Substitutions in a minibinder against gluconokinase

The target is gluconokinase, with the sequence: MQYPATHLVVMGVAGSGKSTIAAALSKHLGWASAEADEFHPQANIDKMSQGIPLQDEDRWPWLQEIQNWMTEQARAGHSTVLTCSALKQSYRRLLSEAEGRVLFIHLDGDAALLSQRMQGREGHFMPPTLLPSQLATLEPLTAEELEAGSLRLDITRSPEELIAAILVALKLPSGKTPCAN

The starting binder is: SRLARIQKRLVHGTFRGQREFRRRKGRMPSFEERRAFKEALFRKLRRHFSLEKAQEIREIAFGQ

A model of the two together, with the target as the first chain:
């Protein structure tokens, strides 16, 4: 089976712009798309609806469902763009076991920048207490992940600059208008 | 409590709405459609909770 199927996992902490970048990538490439929150089992939804944050044991079945979907897409000949915070290397390792080539795109920004951008976007909106927890949990992309083709990108760059850099670095089509669809 | 029941109902309702969308349309919602679900949830939460609490609830549910 010849399958150059590629999965782009746009990752980062809350406020990093994952959905904005993933939406633009998916639209540009014409690839299937998803957000990680679509894959939670009911037990996780029950916990989150009560305001209870998830633990690692809650995350493994959820990450497995994402991996299953990625593999289903690859077997159907489809590349994908999805969002997932993917903060720990162990989470990324599980996702990387999907069929296809799994690449992480880390939208990286420090706490001050993320807080400022969230406040400016929403007016008087203060960062939630979850942002410090997520930053403390974040394990940067490893040398091995970077060598495999995953990217770390600074979110001080505009969305258009980020998209262009991603397409160039991953050797994906960067044309302004579709040529052959 | 009453607030806990409201929170549970609103968050569950949003996840159920997304699942119903997928079933009816036969496709995943677009990123824009998913954003609309999350913004509608936030607006509903703000009727009952402070800005900070409403954001916390949304981020626990959808900030993955």
């Amino acid at each position: 089976m010849q399958y150059p199927a590629t999965h782009l996992v746009v990752m980062g902490v809350a406020g990093s712009g994952k959905s904005t970048i993933a939406a633009a990538l998916s639209k540009h490439l014409g690839w299937a798309s998803a957000e990680a929150d679509e894959f939670h089992p009911q037990a996780n939804i029950d916990k989150m609806s009560q305001g209870i944050p998830l633990q690692d044991e809650d995350r493994w079945p959820w990450l497995q469902e994402i991996q299953n979907w990625m593999t289903e897409q690859a077997r159907a000949g489809h590349s994908t763009v999805l969002t997932c915070s993917a903060l720990k290397q162990s989470y990324r390792r599980l996702l990387s076991e999907a069929e296809g080539r799994v690449l992480f795109i880390h939208l990286d920004g420090d706490a001050a920048l993320l807080s400022q951008r969230m406040q400016g976007r929403e007016g008087h909106f203060m960062p939630p207490t979850l942002l410090p927890s997520q930053l403390a949990t974040l394990e940067p992309l490893t040398a091995e992940e970077l060598e495999a083709g995953s990217l770390r990108l600074d979110i001080t760059r505009s969305p258009e600059e980020l998209i262009a850099a991603i397409l160039v670095a991953l050797k994906l089509p960067s044309g302004k208008t579709p040529c052959a669809n | 409590s009453r607030l806990a029941r409201i929170q549970k109902r609103l968050v569950h309702g949003t996840f159920r709405g997304q699942r119903e969308f997928r079933r009816r349309k036969g496709r995943m919602p677009s990123f824009e459609e998913r954003r609309a679900f999350k913004e509608a949830l936030f607006r509903k939460l703000r009727r009952h909770f402070s800005l900070e609490k409403a954001q916390e609830i949304r981020e626990i549910a959808f900030g993955q």

All structures and outcomes here are computed, and no experiment backs any statement about binding.

The first design applies E32R+F42W+E52S to the starting binder, our initial reference. None of these residues touches the target steadily. The combination is predicted to be highly damaging, and the binder cannot be placed with confidence. The contacts offer no explanation, though the added bulk or altered charge might disturb the binder itself.

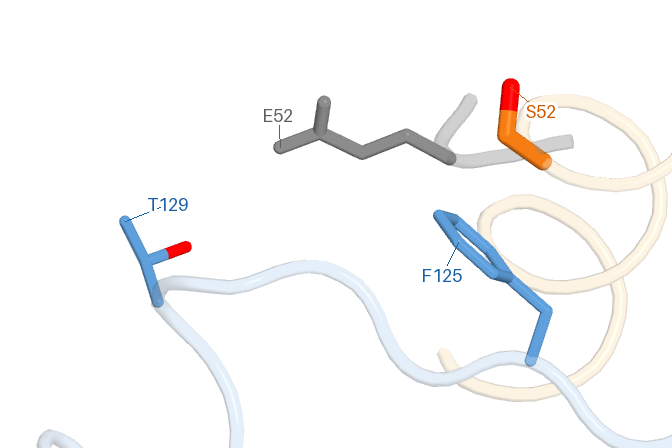
E52S near target F125 and T129, with the old side chain gray, the new one orange and target residues blue. Dashes in these pictures mark polar contacts in a single prediction; the text follows the consensus of the predictions, so the two can differ.

Next comes H12L+F31Y+L51E. Binder H12, in helix 1, lies against target I45, D46 and S49 and hydrogen-bonds to the latter two. F31, in helix 2, nestles among target A22, A23, S33, A34, E35 and T83, while L51 has no steady partner. Binding is predicted to weaken greatly, and no reliable pose emerges. Leucine cannot make histidine's hydrogen bonds, and tyrosine's hydroxyl may not fit a snug site.

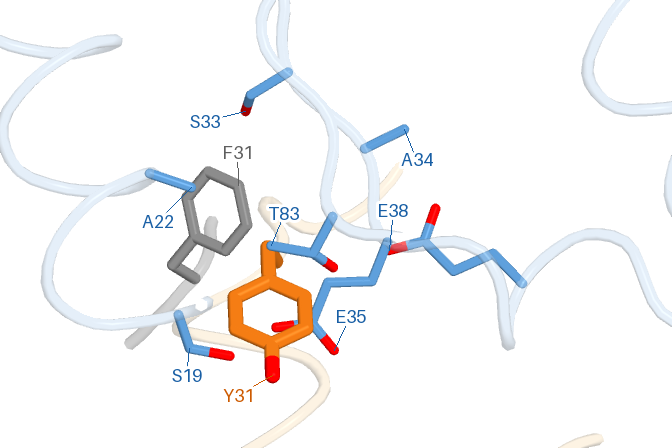
F31Y, overlaid on the earlier pose, near target A22, S33, E35 and T83.

In F15M+L51A+F62M, binder F15 starts out on target I45 and M48, F62 rests on target D37, and L51 has no lasting contact. The design is far inferior by the score and finds no convincing placement. Flexible methionines may be poor replacements for flat, rigid rings.

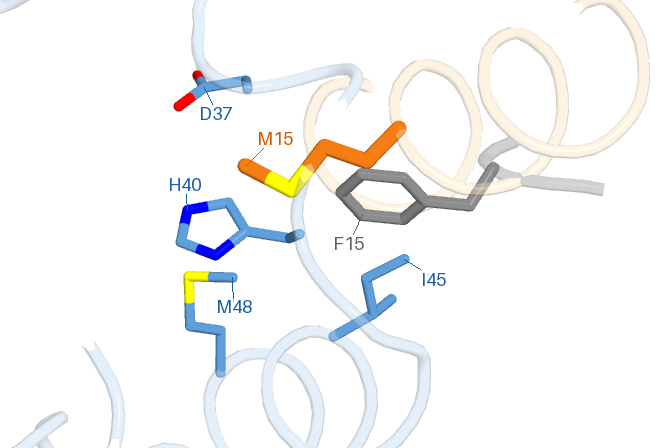
F15M near target I45 and M48.

E56R+Q64N alters helix 3 and the binder's tail. E56 has no steady partner, and Q64 only grazes target H40, M48, R59, W62 and S85. This pair is predicted to strengthen binding and becomes the reference. N64 settles against target W62 and makes a backbone hydrogen bond to target S85, while R56 brushes target P53. The shorter amide probably seats the tail better, although neither substitution is tested alone.

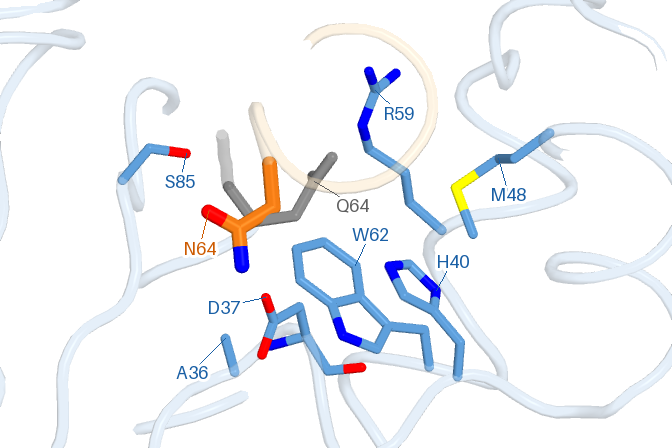
Q64N near target H40, W62 and S85.

E59K+I60K changes neighbors in helix 3: E59 leans on target L130, and I60 covers target M48, G51 and P53. The substitutions are predicted to destabilize the complex severely, leaving its arrangement uncertain. Putting a charge on the nonpolar patch under I60 is a plausible cause.

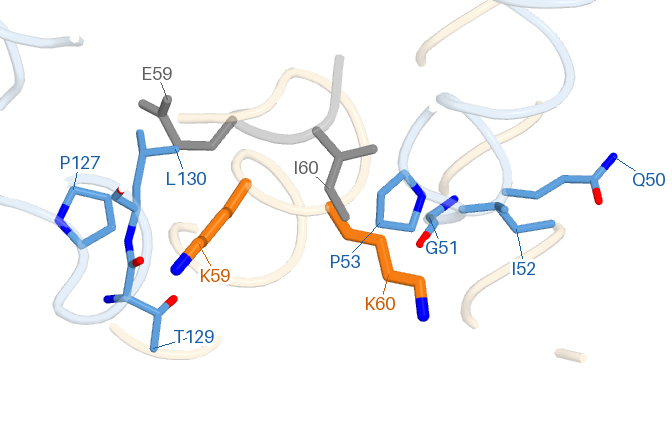
E59K+I60K, overlaid on the earlier pose, near target G51, P53 and L130.

For R19K+R58D, binder R19 initially skims target Q42 and I45, and R58 makes no steady contact. The design underperforms badly in silico, with no trustworthy pose. Such sparse contacts do not explain the loss, but aspartate is a poor helix former and may unsettle helix 3.

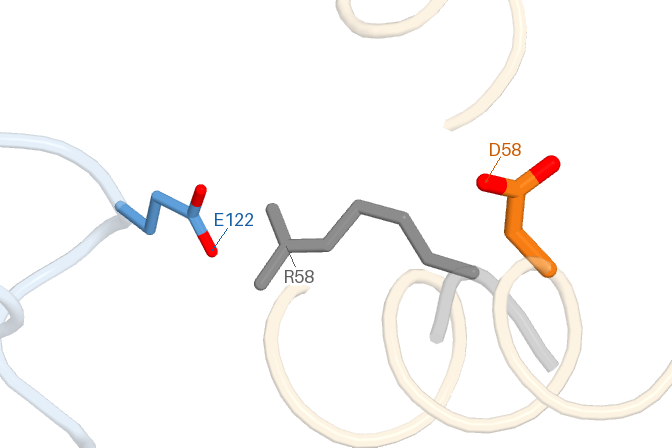
R58D, overlaid on the earlier pose, near target E122.

F31Q+R56L replaces the ring lodged between target A22 and T83 and the arginine at the edge of target P53. A large weakening of binding is predicted, and the binder adopts a different pose. Q31 now meets target A34 and F39 and hydrogen-bonds to E38, while L56 lands on target G15, R117 and M118. The ring may have been holding the binder's orientation.

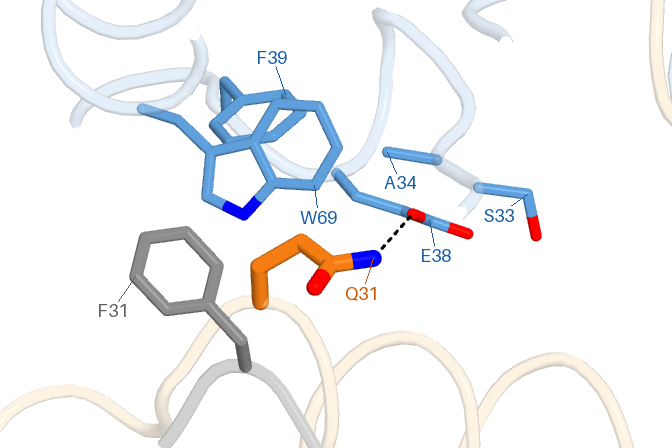
F31Q, with the old binder overlaid on the new pose, near target A34, E38 and F39.

With E59L+I60F+F62R, the residues replaced lie on target L130, the M48/G51/P53 patch and D37, respectively. The result is much inferior by the score. L59 reaches target P127 and R62 forms a salt bridge with target D37, but F60 hardly engages the patch. Despite new hydrogen bonds elsewhere, binder R34 loses its salt bridge to target E35 and N64 leaves target W62. Position 60 seems to need the right shape as well as hydrophobicity.

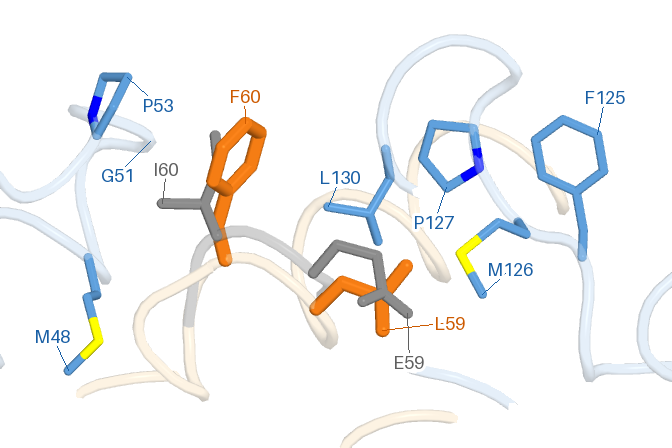
I60F+E59L near target M48, G51, P53, P127 and L130.

F31A+I60V shrinks the binder side chains that sit by target A22 and T83 and by target M48 and P53. This is predicted to be very damaging, and the pose shifts. A31 only skims target A23 and S33, and V60 grazes target L130. Binder R34 and K38 lose salt bridges to target E35 and D37, respectively. The smaller residues probably leave both sites underfilled.

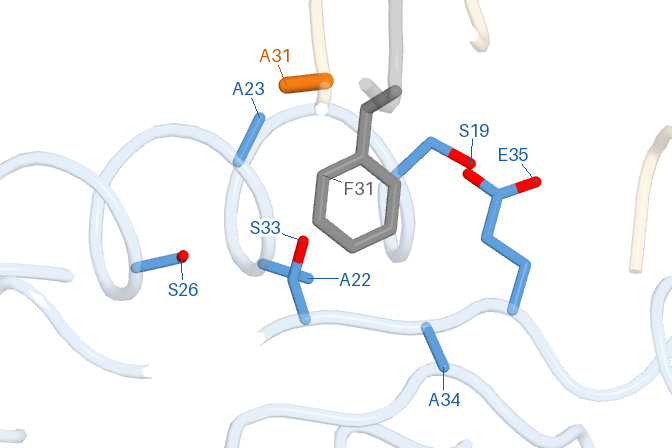
F31A near target A22, A23 and S33.

Consider V11F+R34M+N64T. Binder V11 touches target S49, R34 lies on target A34 and pairs with the charges of E35 and E38, and N64 holds target W62 and S85. The design underperforms in silico. F11 adds contact with target M48, but its neighbor H12 loses packing on target I45 and D46. M34 still touches the glutamates without polar bonds, and T64 makes only glancing contact. The lost polar interactions may outweigh the added nonpolar surface.

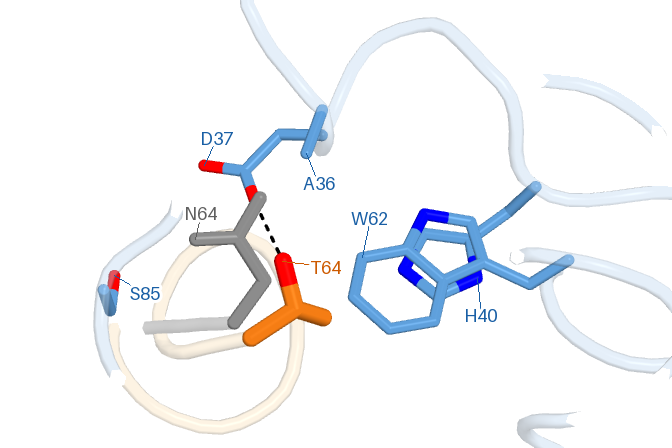
N64T near target D37, W62 and S85.

H12F+E39D replaces the histidine bonded to target D46 and S49, along with a helix 2 glutamate that has no steady partner. The complex is predicted to be strongly destabilized. F12 stays on target I45 and S49 but makes neither hydrogen bond, and D39 also finds no partner. Like H12L, this suggests that position 12 needs a hydrogen-bond donor.

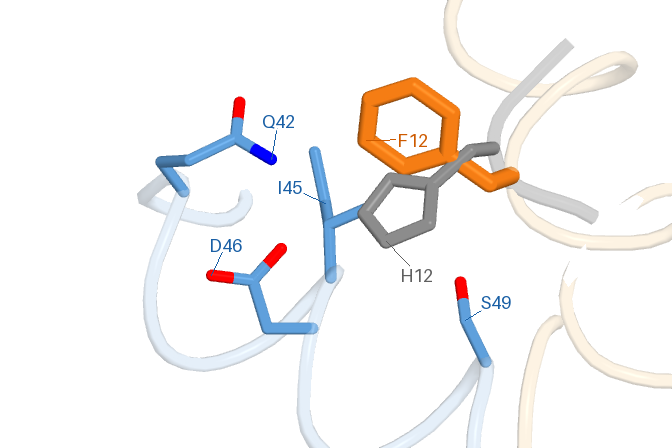
H12F near target I45, D46 and S49.

In K8R+E52R, binder K8 begins in faint contact with target S49 and Q50, and E52 has no regular contact. The pair is inferior by the score. Yet R8 lies more fully on those same residues, R52 reaches target F125, and binder M28 gains target A34. The contacts do not account for this outcome.

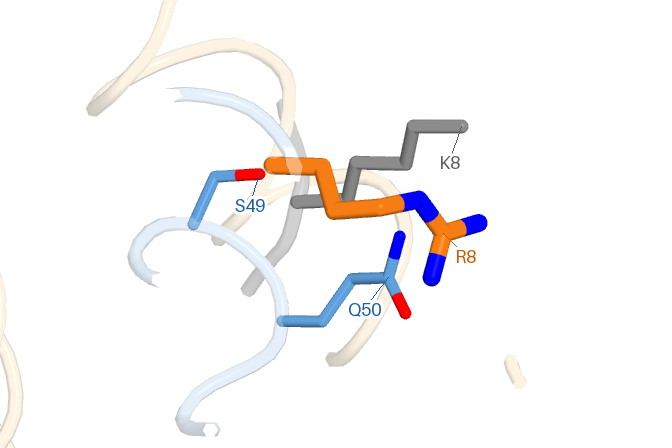
K8R near target S49 and Q50.

R58N+A61D falls in helix 3, where R58 lacks a steady partner and A61 just reaches target M48. Binding is predicted to weaken sharply, and the binder's position is unresolved. Both new residues form helices poorly, and D61 may also bring a charge too close to the methionine.

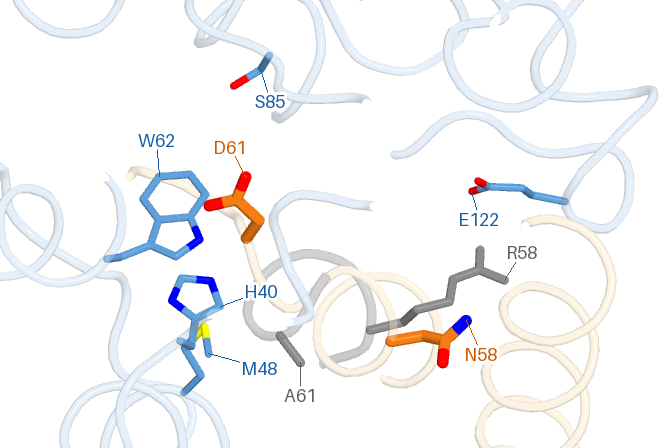
A61D+R58N, overlaid on the earlier pose, near target H40, M48 and E122.

F42Y+R58H changes helix 2 and helix 3 residues that have no steady target contact. It outperforms the reference in silico and replaces it. Y42 grazes target E122 and H124, while H58 has no lasting partner in this model. Elsewhere, binder K8 settles on target S49, E59 gains target P128 and a hydrogen bond to the T129 backbone, and Q55 leaves target F125. The benefit may be indirect, through better seating along this target loop.

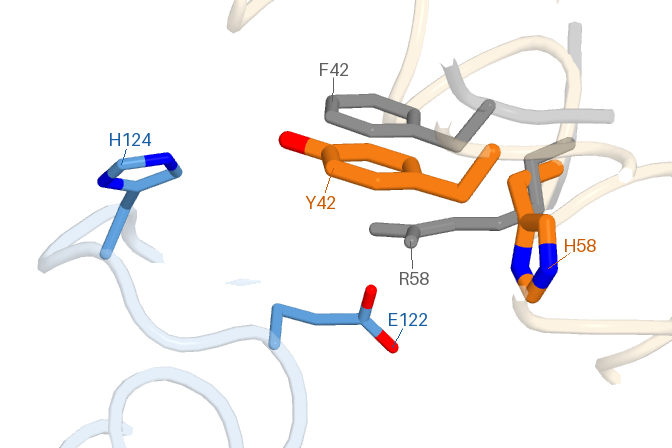
F42Y+R58H near target E122 and H124.

Next is H12K+R34S+Q55R. In the current reference, H12 lies on target I45, D46 and S49 but hydrogen-bonds only to S49. R34 rests on target A34, E35 and E38 without salt bridges, and Q55 touches target M126 and bonds to the P127 backbone. The combination is predicted to be advantageous and is carried forward. K12 forms a salt bridge with target D46, S34 hydrogen-bonds to target E38, and R55 lies on target P127. Binder K38 and E39 also gain packing on target D37 and F125, respectively. Unlike the nonpolar residues tried at 12 and 34, lysine and serine can bond to carboxylates, which may explain the gain.

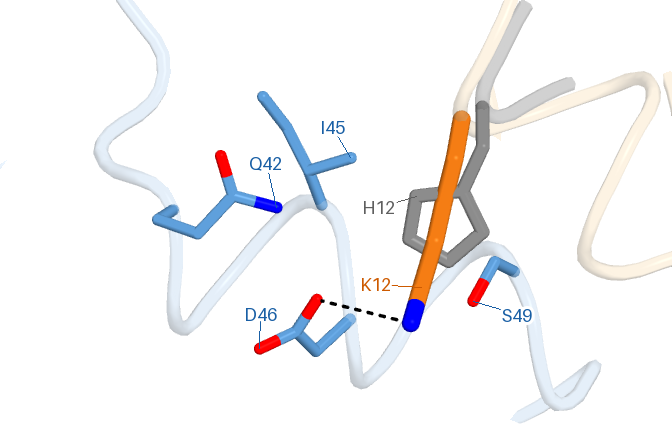
H12K near target D46 and S49.

K8R+E59A+N64H starts with K8 on target S49 and Q50, and E59 bonded to target T129 and touching L130. N64 sits among target H40, L54 and W62, with hydrogen bonds to target R59 and S85. The substitutions are predicted to be tolerated, with about equal results, so the reference stays. R8 keeps the same partners, A59 moves to target P127, and H64 is only loosely engaged. New contacts from binder Y42 and R55 to target H124, and from R55 to F125, may offset the losses.

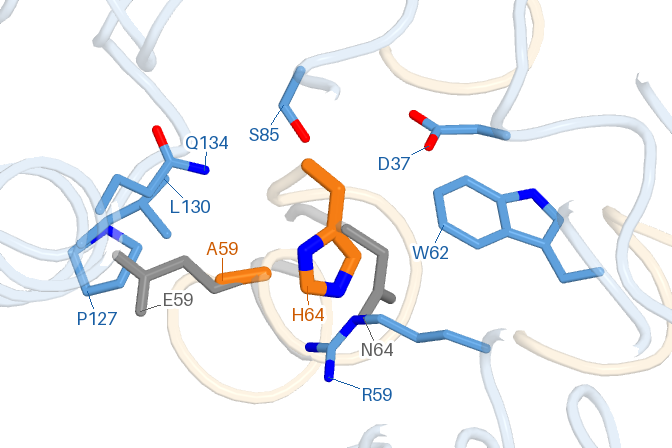
N64H+E59A near target W62, S85, P127 and L130.

In I57L+A61I, binder I57 has no steady partner and A61 skims target M48. The design is level with the reference by the score and is not adopted. L57 brushes target G51, and I61 brushes target D37, H40 and M48. There seems to be room for these nonpolar side chains, but little for them to grip.

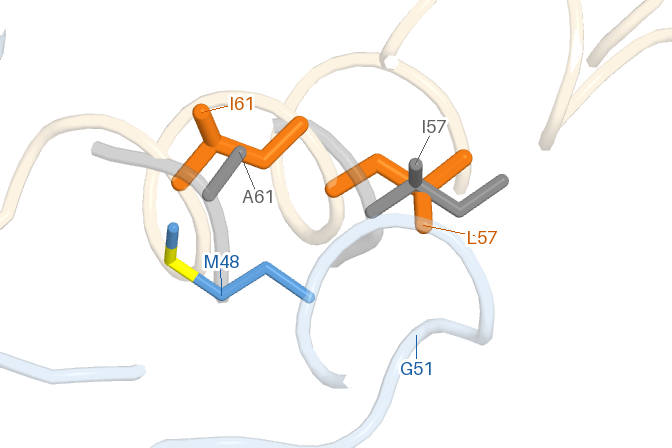
A61I+I57L near target M48 and G51.

F15E+H58Q replaces the ring on target I45 and M48 and the histidine that now rests on target F125. It is predicted to destabilize the complex markedly and is discarded. E15 retains only target I45, and Q58 has no steady contact. Binder K8 comes off target S49 and Q50, and K38 loses packing on target D37. A carboxylate probably suits this hydrophobic patch poorly, and losing the ring at 58 may add to the cost.

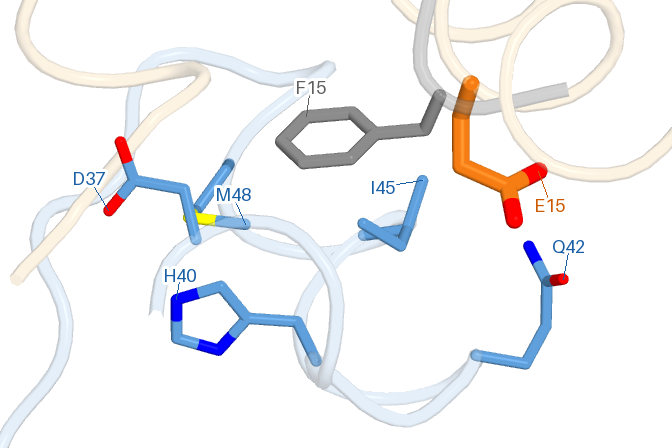
F15E near target I45 and M48.

The best design combines E56R+Q64N, F42Y+R58H and H12K+R34S+Q55R. It is far superior to the start by the score, and its interface is modelled with confidence. Its sequence is: SRLARIQKRLVKGTFRGQREFRRRKGRMPSFEESRAFKEALYRKLRRHFSLEKARRIHEIAFGN

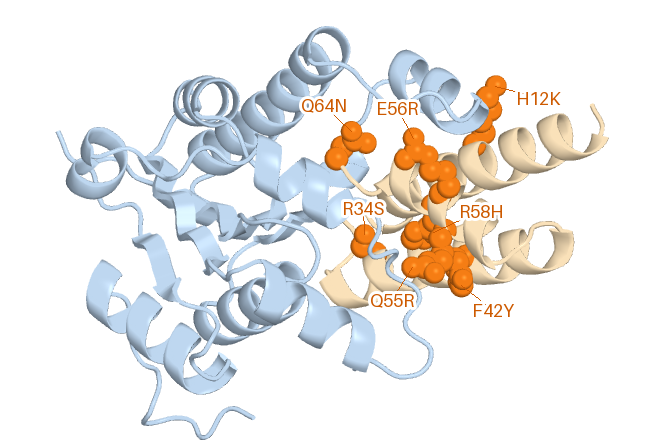
The final complex, with the target pale blue, the binder pale orange and side chains that differ from the start as orange spheres.

The predictions favor keeping three hydrophobic binder residues: F31 by target A22, A23 and T83, F15 on target I45 and M48, and I60 on target M48, G51 and P53. Every design that replaces one of them fares far worse, though always alongside other substitutions. Binder M28, on target F39 and W69, and F62, on target D37, add further packing.

Around these, the predictions favor polar partners for the target's acids: lysine at binder position 12 for D46, serine at 34 for E38, and lysine at 38 for E35 and D37. Binder Y42, H58 and R55 line the target loop at F125 and P127. Binder E59 bonds to target T129 and N64 tucks against target W62, though a design replacing both holds level. The models argue against charges on the hydrophobic patches, nonpolar residues at 12 and 34, poor helix formers in helix 3, and assuming that an extra contact makes a better design.